# A nanobody against a HypC/HybG/HupF family chaperone

A lone tryptophan on a loop dominated the binding site of this target, a HypC/HybG/HupF family hydrogenase formation chaperone from the Bacteroidota/Chlorobiota group. Every structure and binding outcome described here was computed, not measured.

Target sequence: MCLAVPGKIVSINSTDPELKMAKVDFDGMLADVCIQWLPEEVKVGDYILAHVGMALNKLDEEDARLTLESLRQMGELNEGNAAIDDS

Starting nanobody: QVQLVESGGGLVQAGGSLRLSCAASGFTYDPLAMGWYRQAPGKQRELVAAIILLGVINYADFVEGRFTISRGNAKNTVYLQMNSLSVEDTAVYYCATLERDYEGRFTLYWGQGTQVTVSS

Backbone model:
Amino acid sequence: MCLAVPGKIVSINSTDPELKMAKVDFDGMLADVCIQWLPEEVKVGDYILAHVGMALNKLDEEDARLTLESLRQMGELNEGNAAIDDS
Amino acid sequence: QVQLVESGGGLVQAGGSLRLSCAASGFTYDPLAMGWYRQAPGKQRELVAAIILLGVINYADFVEGRFTISRGNAKNTVYLQMNSLSVEDTAVYYCATLERDYEGRFTLYWGQGTQVTVSS
Repeated sequence: MCLAVPGKIVSINSTDPELKMAKVDFDGMLADVCIQWLPEEVKVGDYILAHVGMALNKLDEEDARLTLESLRQMGELNEGNAAIDDS
Repeated sequence: QVQLVESGGGLVQAGGSLRLSCAASGFTYDPLAMGWYRQAPGKQRELVAAIILLGVINYADFVEGRFTISRGNAKNTVYLQMNSLSVEDTAVYYCATLERDYEGRFTLYWGQGTQVTVSS
């Protein structure tokens, strides 16, 4: 099952003006996410919905919270313990 | 290898319409996103519209319902229907695609651009 996962932006890297990236916190796991194709500007603290390392859209806080709770209730949307990876 | 071929630009009166086309080929990996950016003189390129993963369609705020992005029947073809054009829409429009390799690295490919000029 292909799932899109909400996460909170921790930092934004705009060093490459043609490929904007963000470090995003997915319930304790940090990952790099491409934000280049979002239709609106985002800032640190905003929530986004991501799939396969790509941000799909911005979420407000309530939608992010509800989505995360639903995913946790589906039971093991995470296959055990994810390692924090910086790459 | 990767080729993006745009067409459909030109000169149009304000209030008019244009339809841009982009055909993309030569990818090693299926593109994650296809869409349109534009660049007016002295400005940075900015997103106009894109079709991305899971069929999500994103439009920039300035589009305000005037443009529609859609897929063509041919693989990796997208269109941009532009209605109610104004002089502020004058720019070079670029087709763009995003490819991600198996190691997670992103590459953004650009077409040569097609000029859209809106006259008053």

Residues are numbered sequentially along each chain, without an antibody scheme. In the starting model, target W37 lay against binder A33, Y37, L47, A50, I52, A96, L98 and L108. The nanobody's CDR2 loop covered target H51, M54 and L56, while CDR3 reached target L19, M21 and C34. Each design was built on the current lead, the best sequence up to that point, and compared with it.

## CDR2 and the hydrophobic patch

The swaps I52->A/V56->I/L98->S weakened predicted binding. Binder I52 and L98 had both touched target W37 and M54, with binder V56 grazing target L56. The new design had no reliable placement on the target, and the loss could not be assigned to one swap.

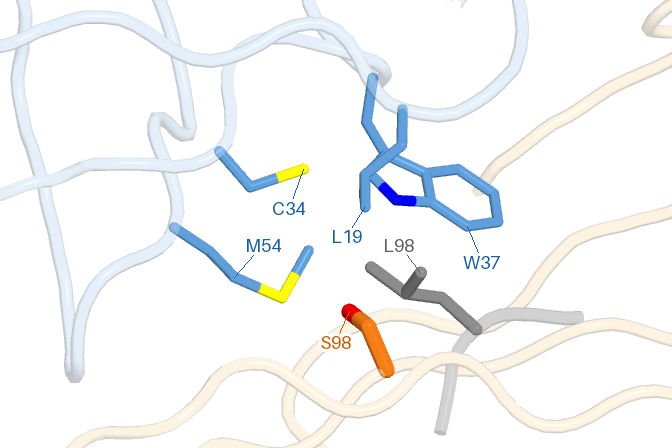
L98->S near target C34, W37 and M54, with the old side chain gray, the new one orange and target residues blue. Here and below, any dashes link polar atoms that lie close in one sampled model; the text goes by what most predictions agree on, which may be fewer bonds.

Predicted binding was also weaker with L32->I/L54->F. Binder L32 had skimmed target M54, and binder L54 had rested against target H51 and L56. No dependable complex emerged, perhaps because a rigid ring fitted that surface less well than leucine.

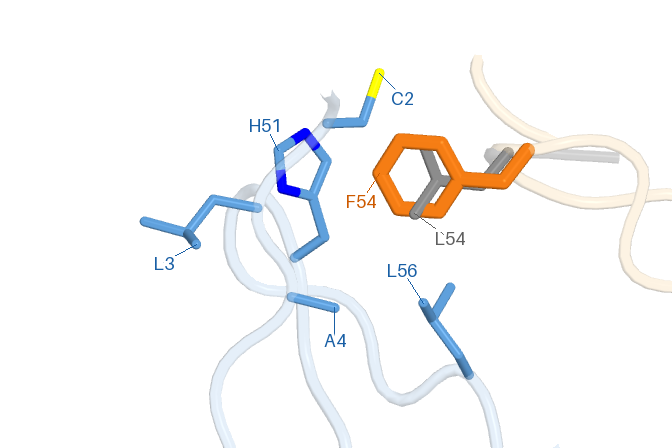
L54->F beside target H51 and L56.

On its own, L54->Y gave weaker predicted binding. The leucine's packing against target H51 and L56 gave way to an uncertain pose. This isolated swap suggested that the position had little room for an aromatic side chain.

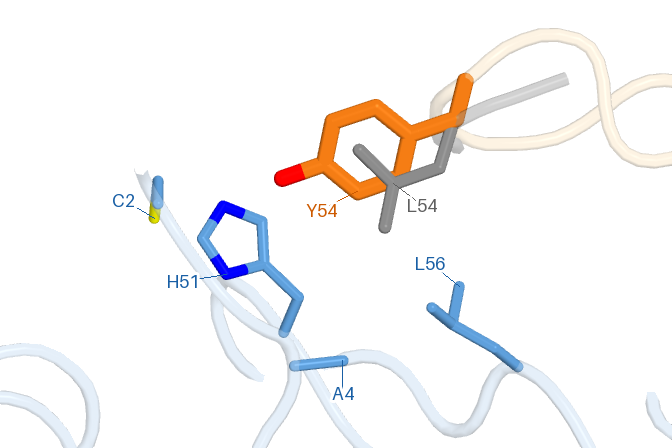
L54->Y near target C2, A4, H51 and L56.

V56->I left predicted binding about the same. The extra carbon turned a glancing touch on target L56 into real packing, but the closer contact brought no evident benefit, and valine stayed.

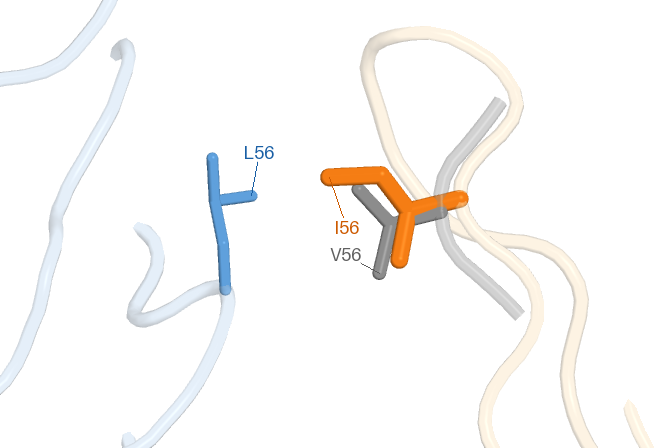
V56->I next to target L56.

## Around the tryptophan and its neighboring loops

With L53->D/N58->I/F106->I, predicted binding weakened and the pose became unreliable. Binder L53 had covered target H51, V52 and M54, binder N58 had hydrogen-bonded to the backbone of target W37 and L56, and binder F106 had spanned target L19, M21, C34 and G53. Burying a charge, removing hydrogen bonds or losing the ring could each have been responsible.

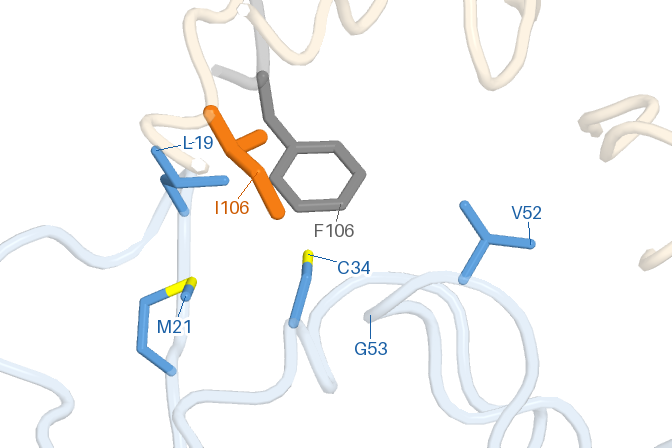
F106->I among target L19, M21, C34 and G53.

N58->R/R100->M made no appreciable difference to predicted binding and was set aside. The new arginine kept the backbone bonds and added packing on target W37, while methionine took over the contact with target V52. Elsewhere, gains at target W37 and C34 came alongside lost hydrogen bonds to target E18 and the Q36 backbone.

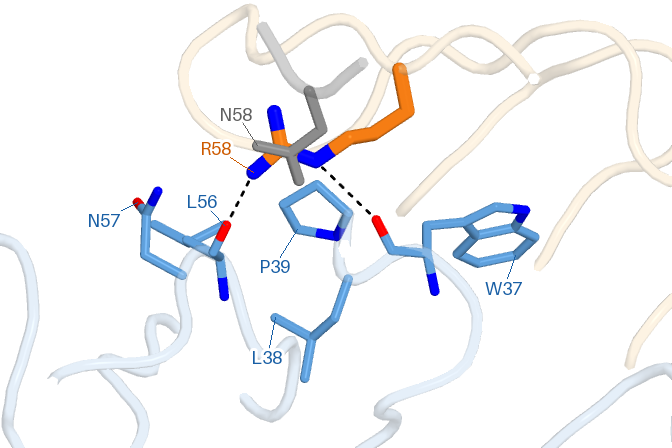
N58->R beside target W37, P39 and L56.

The L32->V/F106->P design had weaker predicted binding and no trustworthy pose. Binder L32 had only brushed target M54, so the likelier cause was proline, which removed the broad phenylalanine contact and constrained the CDR3 backbone.

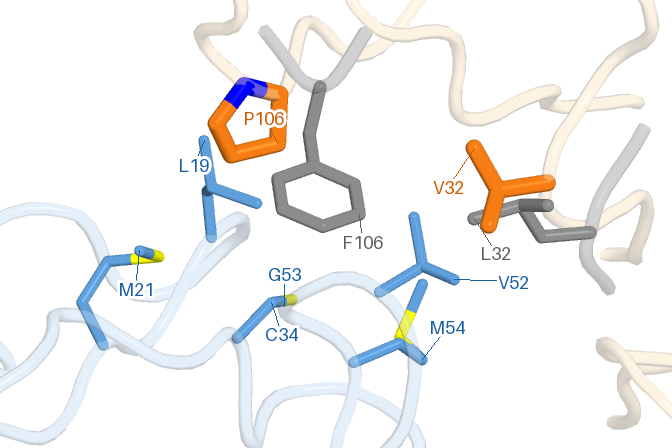
F106->P and L32->V with target L19, M21, C34 and M54.

Combining L54->F/V56->I/Y59->G weakened predicted binding, leaving the new contacts unresolved. Since V56->I had been neutral alone, suspicion fell on the ring facing target H51 and L56, or on the glycine. Binder Y59 had hardly reached target P39, but it may have supported the nanobody's own fold.

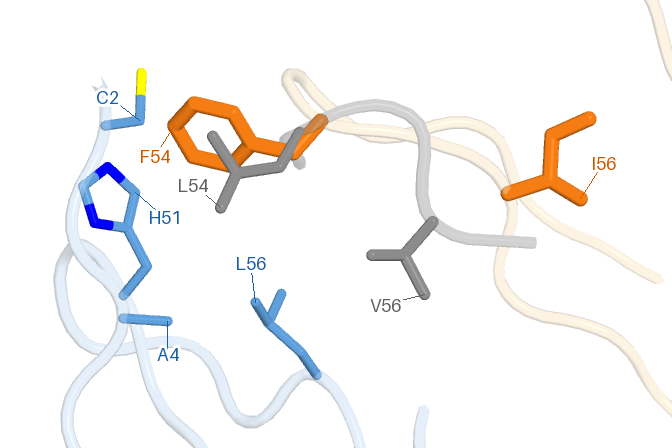
L54->F and V56->I near target H51 and L56.

Weaker predicted binding followed I52->W/A96->V. Both original residues had touched target W37, and the isoleucine had also met target M54 and L56. No convincing pose formed, plausibly because the larger side chains crowded the space for the target's tryptophan.

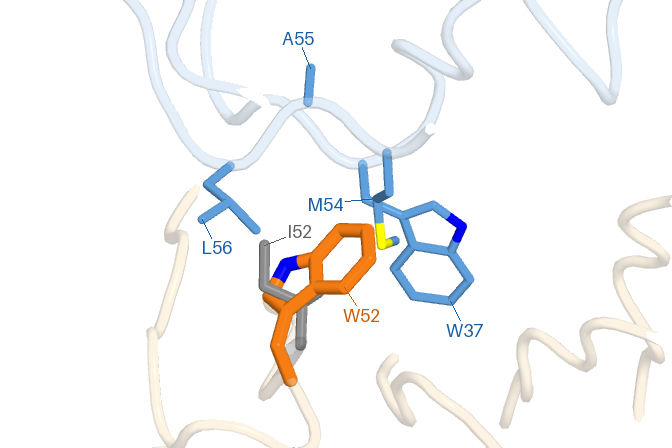
I52->W laid onto the earlier pose, with target W37, M54 and L56.

L53->I/N58->R strengthened predicted binding and became the current lead. Binder I53 kept target H51 and M54 while trading target V52 for L56, and binder R58 retained the backbone bonds and leaned on target W37. The earlier neutral design with this arginine pointed toward isoleucine's branched shape as the benefit, although neither swap was tested alone.

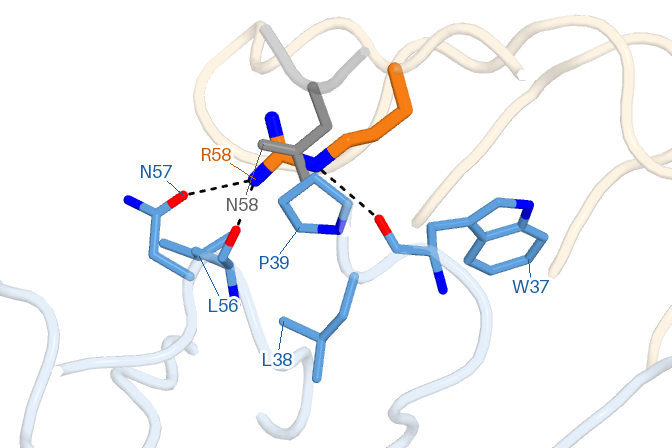
N58->R against target W37, P39 and L56.

## The tryptophan pocket and its rim

L32->V/V56->I/R58->N made predicted binding weaker than that of the current lead. Binder V32 still met target M54, and binder I56 packed against target L56. The restored asparagine bonded to the backbone of target W37 but not L56, and binder L98 lost target M54, either of which may have mattered.

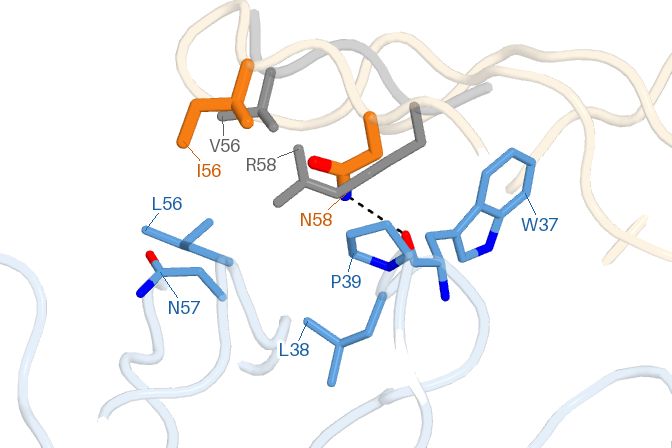
R58->N and V56->I with target W37, P39 and L56.

L32->V/R58->N/L98->S made predicted binding stronger, and all three swaps entered the current lead. Binder V32 stayed on target M54, and binder N58 kept the backbone bonds to target W37 and L56. The serine gave up leucine's contacts with target C34 and M54 but hydrogen-bonded to target W37, while binder R45 lost its salt bridge to target E18. As the preceding design shared the other two swaps, serine seemed the likely source of the gain, its small hydroxyl being a suitable partner for the indole NH.

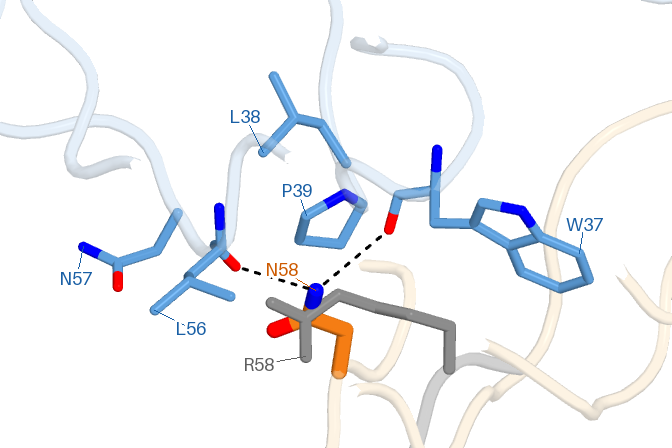
R58->N alongside target W37, P39 and L56.

Predicted binding became much weaker with G35->D/Y59->G/S98->I, and no credible pose remained. Isoleucine could not supply serine's hydrogen bond to target W37, and aspartate put a charge where glycine had just grazed that ring. Either could have spoiled the pocket, though the loss of binder Y59 near target P39 might also have contributed.

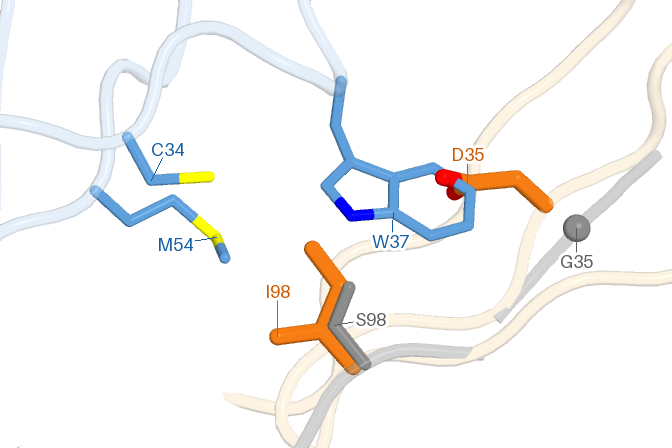
S98->I and G35->D laid onto the earlier pose, with target C34, W37 and M54.

A33->V/R100->W greatly weakened predicted binding. The valine added target M54 to its contact with target W37, but binder I52 and S98 stopped packing on that ring, suggesting a crowded pocket. The new tryptophan lay against target V52 and G53 without arginine's hydrogen bond to the V52 backbone.

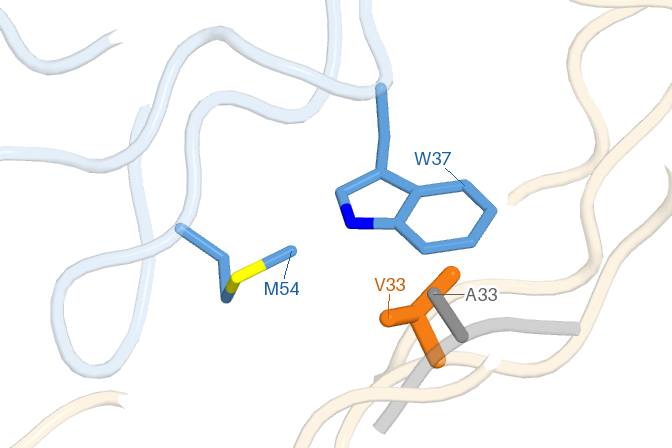
A33->V beside target W37 and M54.

For N58->F/Y59->T, predicted binding was far weaker and the complex was poorly defined. Phenylalanine could not reproduce asparagine's bonds to the backbone of target W37 and L56. That probably mattered more than tyrosine's faint contact with target P39.

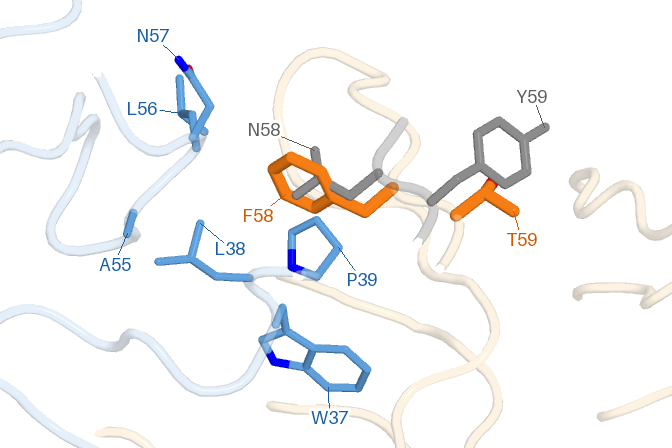
N58->F and Y59->T near target W37, P39 and L56.

V32->I/S98->L gave much weaker predicted binding. Binder I32 still touched target M54, and binder L98 packed on target W37 without a hydrogen bond. The salt bridge to target E18 returned but did not rescue the design. This supported a role for serine, though the accompanying swap could have shared the blame.

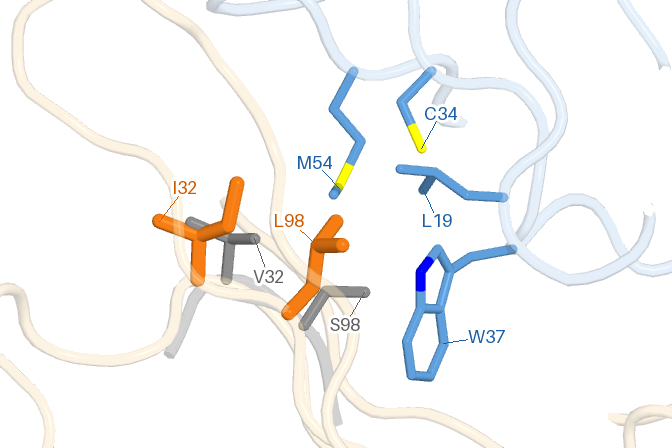
S98->L and V32->I with target C34, W37 and M54.

## The CDR3 and CDR2 flanks

Predicted binding was essentially unchanged by R100->K, so arginine remained. Lysine lost the packing on target V52 but preserved the hydrogen bond to its backbone, suggesting that either long, basic donor could serve.

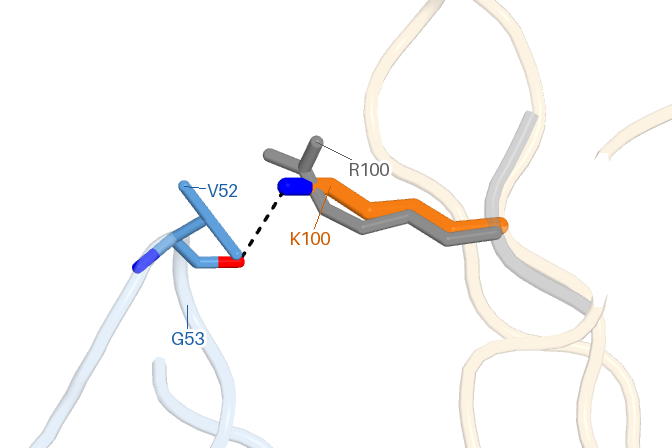
R100->K next to target V52 and G53.

With I52->T/L54->F, predicted binding was far weaker and the nanobody could not be placed reliably. Binder I52 had bridged target W37, M54 and L56, a surface probably less suited to a small, polar threonine. Binder L54 had touched target H51, and its replacement fitted the earlier pattern for aromatic rings there.

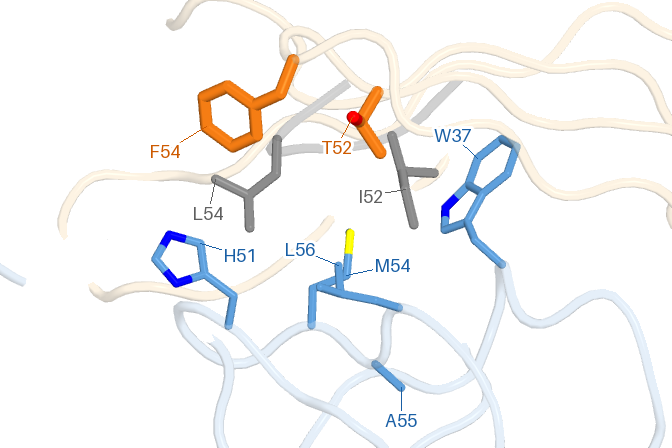
I52->T and L54->F laid onto the earlier pose, with target W37, H51, M54 and L56.

T107->S produced stronger predicted binding and was kept. Threonine had made no consistent target contact, and serine only brushed target L19, while neighboring binder F106 regained target M21. That contact had also returned with the neutral R100->K, so the contacts did not fully explain the gain.

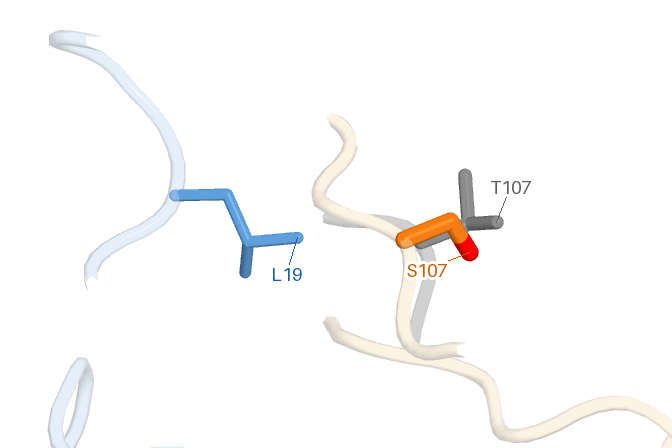
T107->S near target L19.

## The whole interface

The best design carried L32->V/L53->I/L98->S/T107->S. Its predicted binding was far stronger than the starting nanobody's, with moderate confidence in the modelled interface.

Final nanobody: QVQLVESGGGLVQAGGSLRLSCAASGFTYDPVAMGWYRQAPGKQRELVAAIIILGVINYADFVEGRFTISRGNAKNTVYLQMNSLSVEDTAVYYCATSERDYEGRFSLYWGQGTQVTVSS

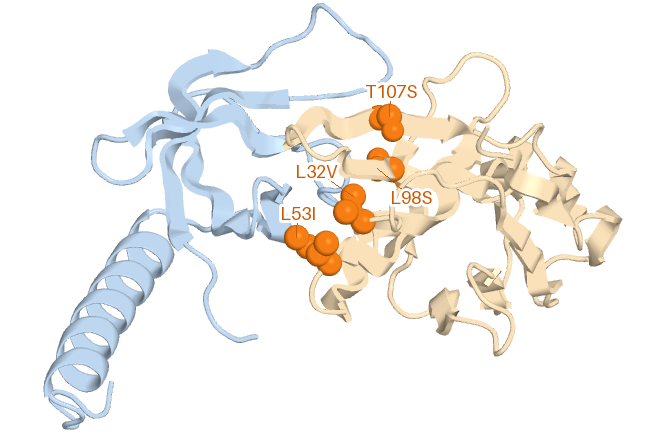
The final complex, with the target pale blue, the binder pale orange and side chains that differ from the start as orange spheres.

The predictions favored a close-fitting pocket for target W37, with small residues at binder 33, 35, 50 and 96, walls of binder Y37, L47, I52 and L108, and apparently a hydrogen-bonding serine at 98. On target H51, M54 and L56, they favored aliphatic side chains at binder 32, 52, 53, 54 and 56. Backbone hydrogen bonds came from asparagine or arginine at binder 58 and arginine or lysine at 100, while binder F106, with serine beside it, covered target L19, M21 and C34.

The predictions argued against aromatic rings at binder 54. Less directly, through combined swaps, they discouraged extra bulk or charge around the tryptophan, shrinking binder I52 or F106, a charge at 53, nonpolar residues at 58 and replacing binder Y59. The salt bridge to target E18 appeared dispensable.